# Substitutions in a minibinder against a bacterial peptidyl-prolyl cis-trans isomerase

Target isomerase: MPRVQLDTSVGKIVIELFENEAPNTVANFITLTESGYYDGTKFHRVISEFMVQGGDPNSKDEDELNDGKGGPGYTIKCESHQENARRHFRGSLSMAHAGRDSGGSQFFMTHLSTPHLDPPNPDAHTVFGRIIEGQQIVESIKKDDFIQKATVVRKRSHEYKVEKTPEPEPLKLN

Starting minibinder, 78 residues: DKKYSDKELKEMKKMIFGVLFMRIKEENKKSIKKMLKSLKKEFSEKEYKELLKMYKELSRSYDEDSPEYKRLYRRYMR

Here is the predicted structure of the unmutated complex.
Amino acid sequence: MPRVQLDTSVGKIVIELFENEAPNTVANFITLTESGYYDGTKFHRVISEFMVQGGDPNSKDEDELNDGKGGPGYTIKCESHQENARRHFRGSLSMAHAGRDSGGSQFFMTHLSTPHLDPPNPDAHTVFGRIIEGQQIVESIKKDDFIQKATVVRKRSHEYKVEKTPEPEPLKLN
Amino acid sequence: DKKYSDKELKEMKKMIFGVLFMRIKEENKKSIKKMLKSLKKEFSEKEYKELLKMYKELSRSYDEDSPEYKRLYRRYMR
């Protein structure tokens, strides 16, 4: 099982990734992590007794950037309805989205079980990992805490290829 | 003065509905109080009032098999 370490402004979190159950979502997360995509991103949404959400590149904002708006410029399909899909428990790593098949880079980590995010909910979120170290850190994160460094500390030797759905480019009004 | 688009707010209400219901069923008043305080910080006043209304409706539900709960579920989870 692959592993990612998040060195956050609050402490260290280690996550084990479910590459067998959510192969494309895991490949996406690993690819973004290795490219430094998550470094400096903030936890922009925190709801006590529910979850903490991060991974928005627009949250880095020491710089007013014209980077890819709304994420990495593509979406990935949900891996949340197949027979082996993982469910939401305390310490789940799950893909944020604004509707089925609309996830890009944003993720959340749960403080407790959230079974309403599992099937048969048609907009069920893809659980693609679990916290194996630092759950108390996850539960201590406040808004604007941030990822100092995200590191892939274990992966398998196979290629992590991401199947992407290109987003239409946002209109820029000049 | 909204923080979220209508679509985003709808999706967040679905997520929050489920968690609030679980905490109400568990009679975990401390957890509910902490969550509501956190929601007040995260959302605009108008958006928070909508969430608070949803909580109050849920807190009057007896169980998930009741007509009252099923009506609320259709309203918020569709």
């Amino acid at each position: 099982m692959p592993r990612v370490q998040l060195d956050t402004s609050v402490g260290k979190i280690v996550i084990e990734l479910f590459e067998n159950e959510a192969p494309n979502t895991v490949a996406n997360f690993i690819t973004l992590t290795e490219s430094g995509y998550y470094d400096g991103t903030k936890f922009h949404r925190v709801i006590s007794e529910f979850m903490v959400q991060g991974g928005d590149p627009n949250s880095k904002d020491e710089d007013e950037l014209n980077d890819g708006k709304g994420g990495p410029g593509y979406t990935i399909k949900c891996e949340s309805h197949q027979e082996n899909a993982r469910r939401h428990f305390r310490g789940s790593l799950s893909m944020a989205h604004a509707g089925r098949d609309s996830g890009g880079s944003q993720f959340f980590m749960t403080h407790l079980s959230t079974p309403h995010l599992d099937p048969p909910n048609p907009d069920a979120h893809t659980v693609f990992g679990r916290i194996i170290e630092g759950q108390q850190i996850v539960e201590s994160i406040k808004k604007d805490d941030f990822i100092q460094k995200a590191t892939v500390v274990r992966k398998r030797s196979h290629e992590y290829k991401v199947e992407k759905t290109p987003e239409p480019e946002p209109l820029k009004l000049n | 003065d909204k923080k979220y688009s209508d679509k985003e707010l709808k999706e967040m209400k679905k997520m929050i509905f489920g968690v609030l219901f679980m905490r109400i069923k568990e009679e975990n008043k401390k957890s509910i109080k902490k969550m509501l305080k956190s929601l007040k910080k995260e959302f605009s006043e108008k958006e928070y009032k909508e969430l608070l209304k949803m909580y109050k409706e849920l807190s009057r539900s007896y169980d998930e098999d009741s007509p009252e709960y099923k009506r609320l579920y259709r309203r918020y989870m569709r």

The target site includes a strand bearing R45 and I47, nearby S48, E49 and F50, a stretch from L112 to L117, and loops around A98 and D123. Binder helix 1 lies across target F50, while helix 2 follows target residues 45 to 50.

All structures and binding changes here are computed predictions, not measurements. Each design is compared with the reference, the best design so far, and its substitutions carry forward only if it becomes the new reference.

## M22S

Binder M22, in helix 1, rests against target S113 and P115. How does M22S look for binding? Unremarkable, with predicted binding about unchanged. Serine only grazes target P115 and H116, suggesting that methionine's packing contributes little.

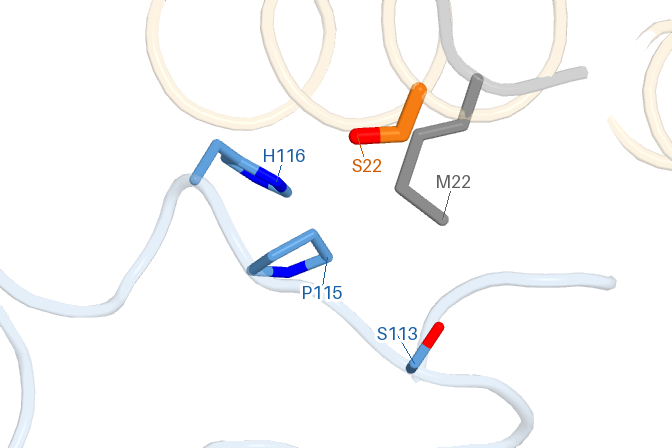
M22S beside target S113, P115 and H116, with the old side chain gray, the new one orange and target residues blue. These views use one predicted model apiece and draw its polar contacts as dashes; the description keeps to bonds found in a majority of the models.

## M15Q + F43Y

Binder M15, in helix 1, contacts target F50, F108 and L117; binder loop residue F43 skims target I47. Is this design a stronger or weaker binder than the reference? Neither; it is predicted to bind about equally.

Glutamine loses target F108 but hydrogen-bonds to R45, H125 and, through its backbone, H116. Tyrosine meets target I47 and hydrogen-bonds to R45. Polar gains may offset lost hydrophobic contact.

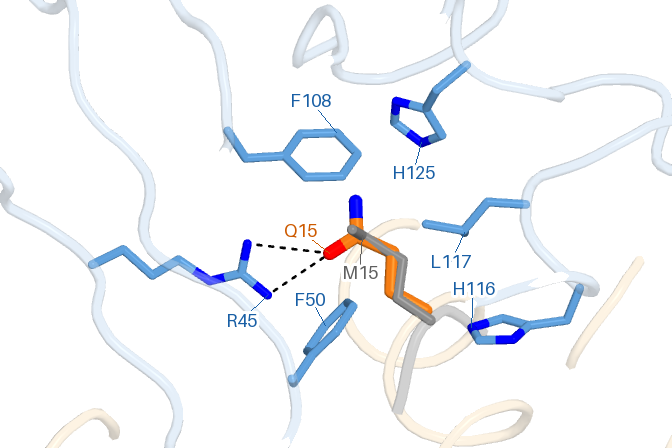
M15Q among target R45, F50, F108 and H125.

## M12V + K34R

Binder M12, in helix 1, leans on target R45; binder K34, in helix 2, forms a salt bridge with target E49. What is the net effect of these substitutions? A predicted loss in binding.

Arginine keeps the bridge and binder M35 gains contact with target E49, but valine hardly reaches target R45. Its shortness may be responsible, though neither substitution is isolated.

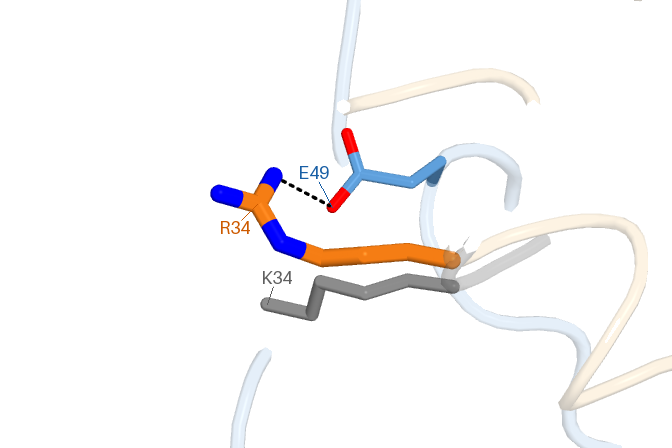
K34R beside target E49.

## F43L

Binder F43 makes only glancing contact with target I47. Will the target be bound less tightly after F43L? Yes, the model predicts so. Leucine has no lasting target contact; the larger ring may help support the end of helix 2.

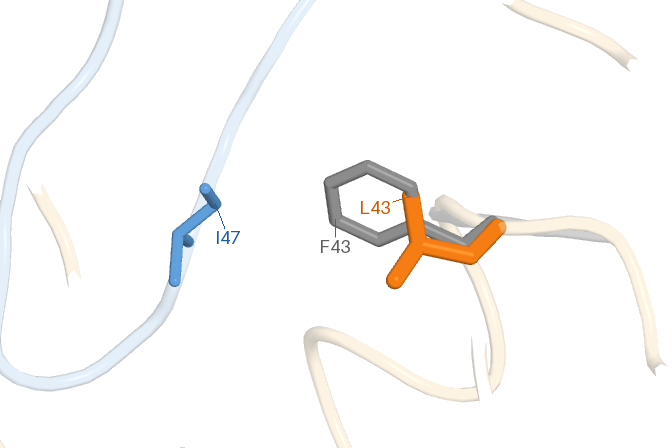
F43L near target I47.

## E11K + S31M

Binder E11, in helix 1, sits near the similarly charged target D123; binder S31, in helix 2, hydrogen-bonds to target E49. Does this pair compromise binding? Yes, predicted binding suffers greatly.

The binder cannot be placed reliably. Methionine lacks serine's hydroxyl and needs more room, but either substitution could be responsible.

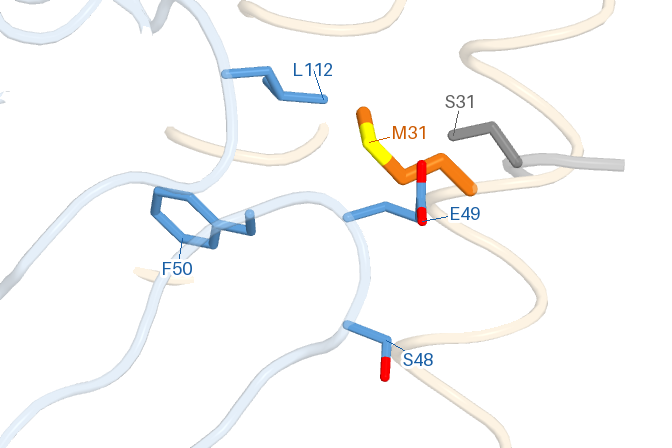
S31M, laid onto the earlier pose, near target S48, E49 and F50.

## M35R + E42D

In helix 2, binder M35 covers target I47 and F50, and binder E42 forms a salt bridge with target R45. How does this pair look? Poor; modelled binding deteriorates.

The binder shifts: arginine pairs with target E49, aspartate hydrogen-bonds to target S48, and binder S31 loses its partner. These polar contacts apparently cannot replace the original packing and bridge.

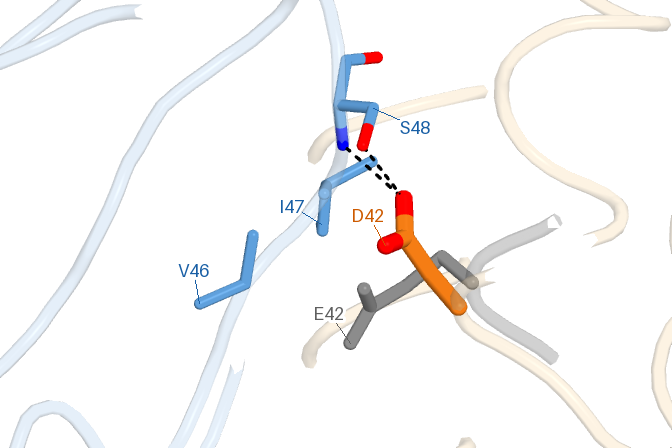
E42D near target V46, I47 and S48, with the old binder laid onto the new pose.

## M12Y

Binder M12 lies against target R45. Does tyrosine make a stronger binder or a weaker one? A weaker one, by prediction. It adds a hydrogen bond to target R45 and packing with I47, so the contacts do not explain the loss. Perhaps the rigid ring fits awkwardly.

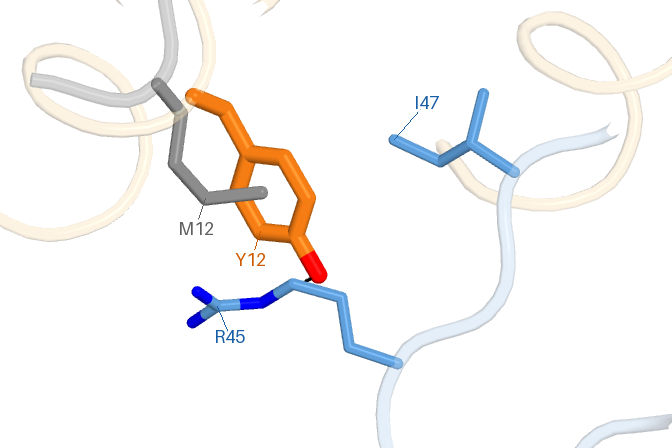
M12Y beside target R45 and I47.

## V19Y + M22R

In helix 1, binder V19 touches target F50, and binder M22 touches target S113 and P115. What is the net effect of replacing both? A large loss in predicted binding.

No dependable arrangement emerges. Since position 22 tolerates serine, crowding by tyrosine is plausible, although arginine's bulk and charge could also interfere.

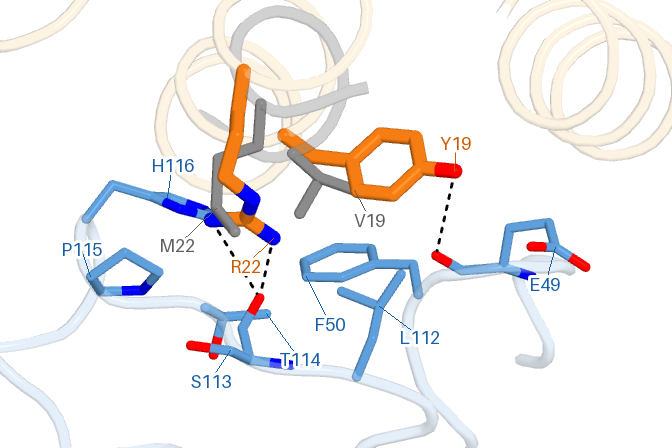
V19Y + M22R near target F50, S113 and P115.

## M15R + L39Q

Binder M15 meets target F50, F108 and L117; binder L39, in helix 2, meets target I47. Will the target be held less tightly? Yes, far less tightly in the model, and the pose is uncertain. Putting polar groups against both hydrophobic patches probably costs too much.

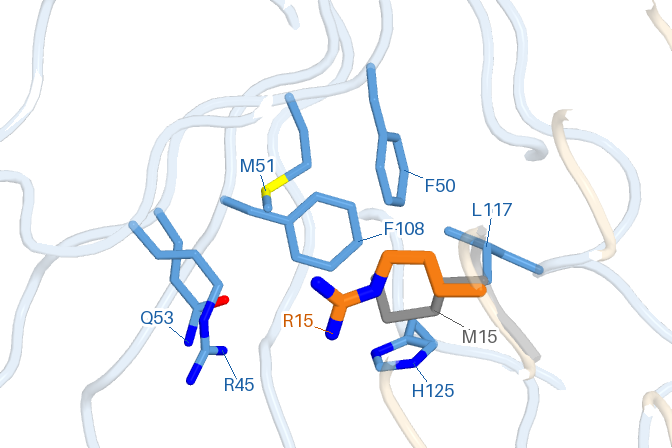
M15R, laid onto the earlier pose, among target R45, F50, F108 and L117.

## I16F + V19T

Binder I16 and V19, in helix 1, both press against target F50. Do these substitutions compromise binding? Yes, computed binding weakens.

Both retain target F50, while phenylalanine adds I47 and threonine hydrogen-bonds to H116. Binder E11 and E42 also gain packing, so the contacts leave this decline unexplained.

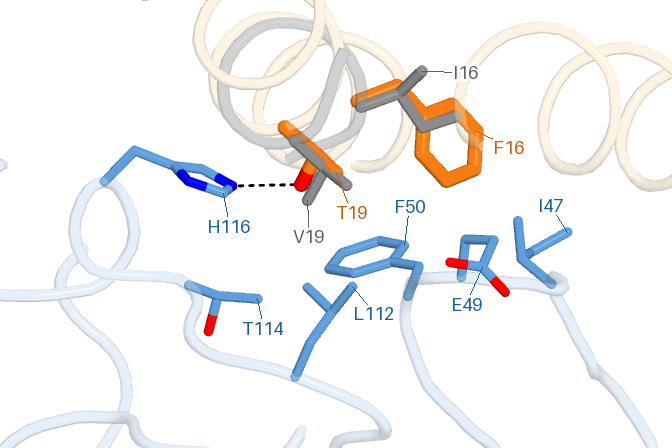
I16F + V19T beside target I47, F50 and H116.

## M12L + M15E

Binder M12 contacts target R45, and binder M15 contacts target F50, F108 and L117. How does replacing both methionines look? Promising: predicted binding improves, and this design becomes the reference.

Leucine keeps target R45. Glutamate keeps target F50, loses F108 and L117, and hydrogen-bonds through its backbone to H116. Leucine may offer similar packing with less flexibility, but neither substitution can be credited alone.

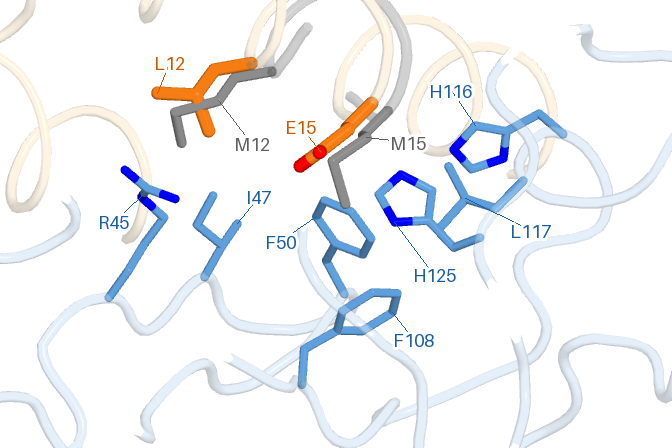
M12L + M15E among target R45, F50, H116 and L117.

## V19I

Binder V19 now sits against target F50 and H116. Is the isoleucine design stronger or weaker than the reference? Weaker, the model predicts.

Isoleucine also reaches target T114, but binder Y4 loses its packing against target R45. Even one extra carbon may nudge the binder out of position.

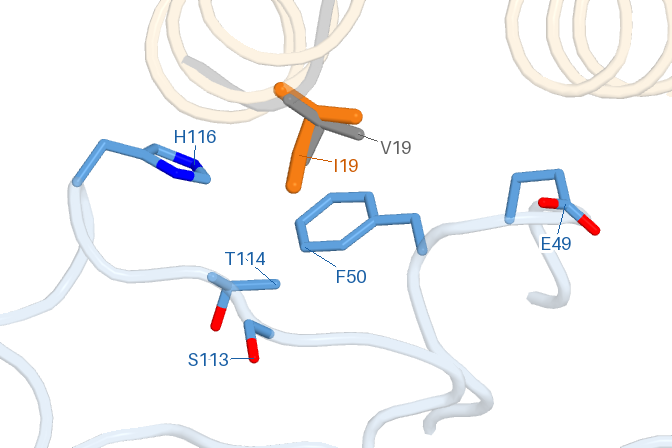
V19I beside target F50, T114 and H116.

## M22V + S38V

Binder M22 touches target P115; binder S38, in helix 2, nestles against target I47 and S48, hydrogen-bonding to the latter's backbone. What is the net effect of two valines? A large predicted loss in binding.

The pose is unresolved. Valine cannot supply serine's side-chain hydrogen bond, making S38V the likelier cause, though M22V may contribute.

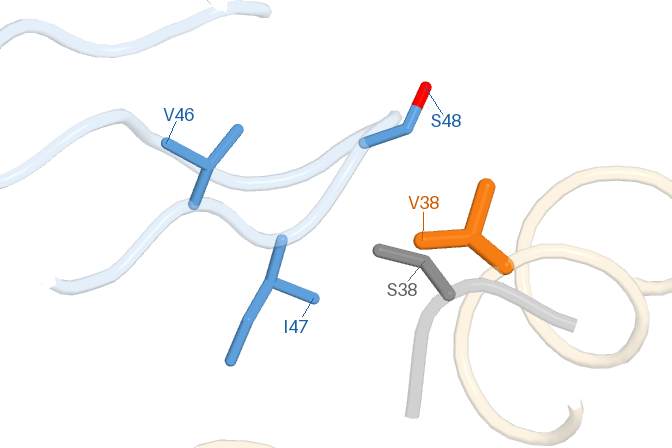
S38V near target V46, I47 and S48.

## E27G + E45K

Binder E27, in a loop, and E45, in helix 3, have no persistent target contacts. Will the target be bound less tightly after these substitutions? No, more tightly by prediction, so this design becomes the reference.

Neither new residue engages the target, and binder M35 loses target F50. Contacts do not explain the gain; a more positive overall charge or a freer loop might.

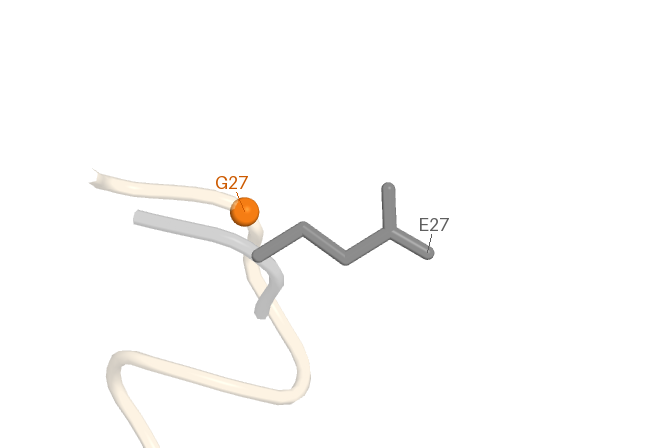
E27G, with no target residue close enough to draw.

## K3E + K34A

Binder loop residue K3 lies near the similarly charged target K143; binder K34 touches target S48 and forms a salt bridge with E49. Does replacing these lysines compromise binding? Yes, expected binding declines.

Glutamate finds no stable partner, and alanine scarcely reaches target S48 and E49. Losing lysine 34 may outweigh binder R23's new hydrogen bonds to the target backbone at E49 and S113.

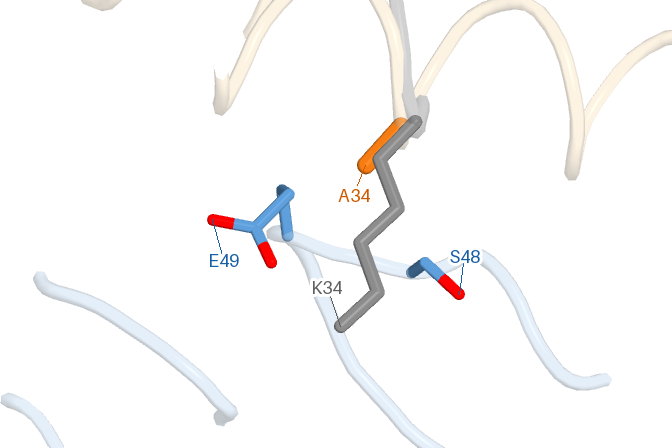
K34A beside target S48 and E49.

## S31E + S38K

Binder S31 and S38 hydrogen-bond to target E49 and S48, respectively. How does this pair look for binding? Very poor; predicted binding deteriorates sharply.

No trustworthy pose results. Glutamate may repel target E49, while lysine may be too large for serine's place against the target backbone.

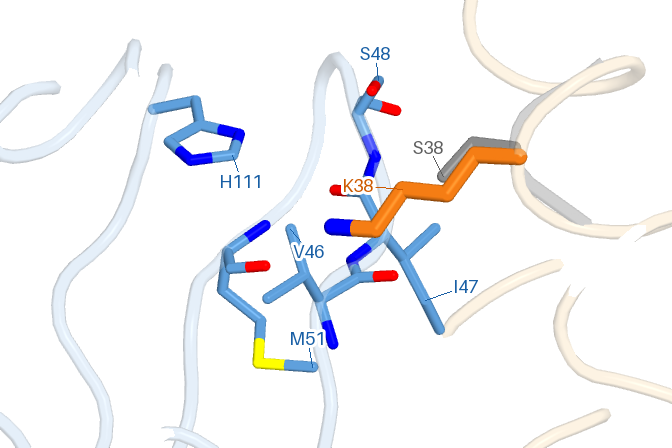
S38K, laid onto the earlier pose, near target V46, I47 and S48.

## E11K

Binder E11 still sits near the negative target D123. Does E11K alone give a stronger binder or a weaker one? A stronger one in the model, and it becomes the reference.

Lysine lies along target H97 and A98, hydrogen-bonding to H125 and the H97 backbone. Binder E15 also gains a hydrogen bond to target H125. These contacts and relief of repulsion probably help. That points to S31M in the earlier pairing, although the reference has since changed.

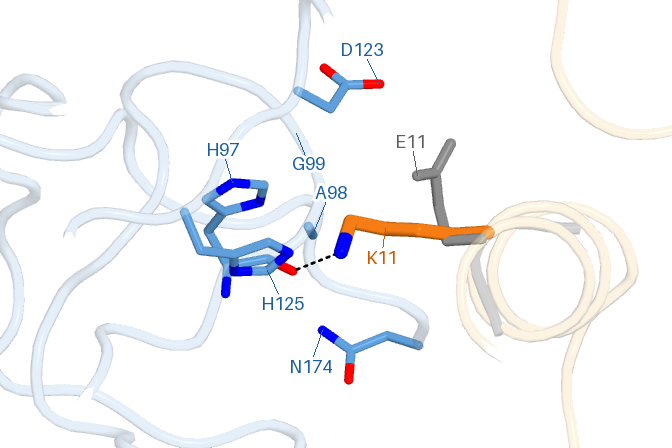
E11K among target H97, A98, D123 and H125.

## E42D

Binder E42 now rests against target R45. What is the net effect of shortening it? A large loss in computed binding.

Aspartate only brushes target V46, binder Y4 loses target R45, and binder E15 loses its hydrogen bond to target H125. Charge is unchanged, so reach probably matters, consistent with M35R + E42D.

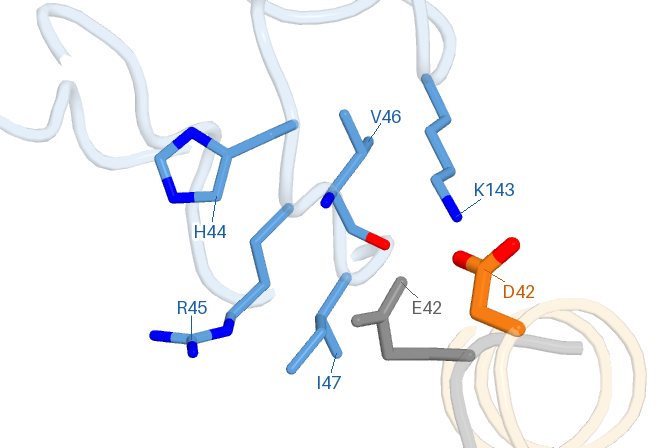
E42D near target R45, V46 and I47.

## E11K + M12L + M15E + E27G + E45K

The best design overall carries these five substitutions. It is predicted to bind far better than the start, with a confidently modelled interface.

Final sequence: DKKYSDKELKKLKKEIFGVLFMRIKEGNKKSIKKMLKSLKKEFSKKEYKELLKMYKELSRSYDEDSPEYKRLYRRYMR

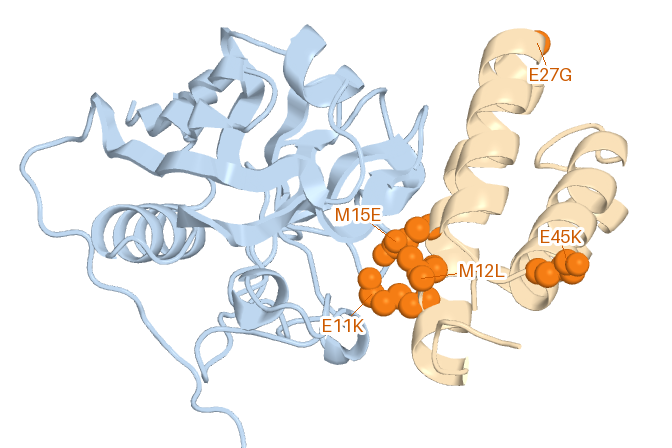
The final complex, with the target pale blue, the binder pale orange and substituted side chains as orange spheres.

## What this target wants from a binder

On binder helix 1, the predictions favor lysine at 11 beside target H97 and H125, leucine at 12 together with glutamate at 15, and compact valine at 19 against target F50. Position 22 tolerates serine.

Along target residues 45 to 49, they favor keeping binder Y4 and the long E42, hydrophobic M35 and L39, lysine at 34, and small hydrogen-bonding serines at 31 and 38. Much of this rests on contacts or paired substitutions. Away from the interface, E27G + E45K helps as a pair.

The predictions discourage shortening binder position 42, enlarging 19, placing tyrosine at 12 or leucine at 43, and probably putting bulky or charged groups at 31 and 38. Extra contacts alone do not ensure better predicted binding.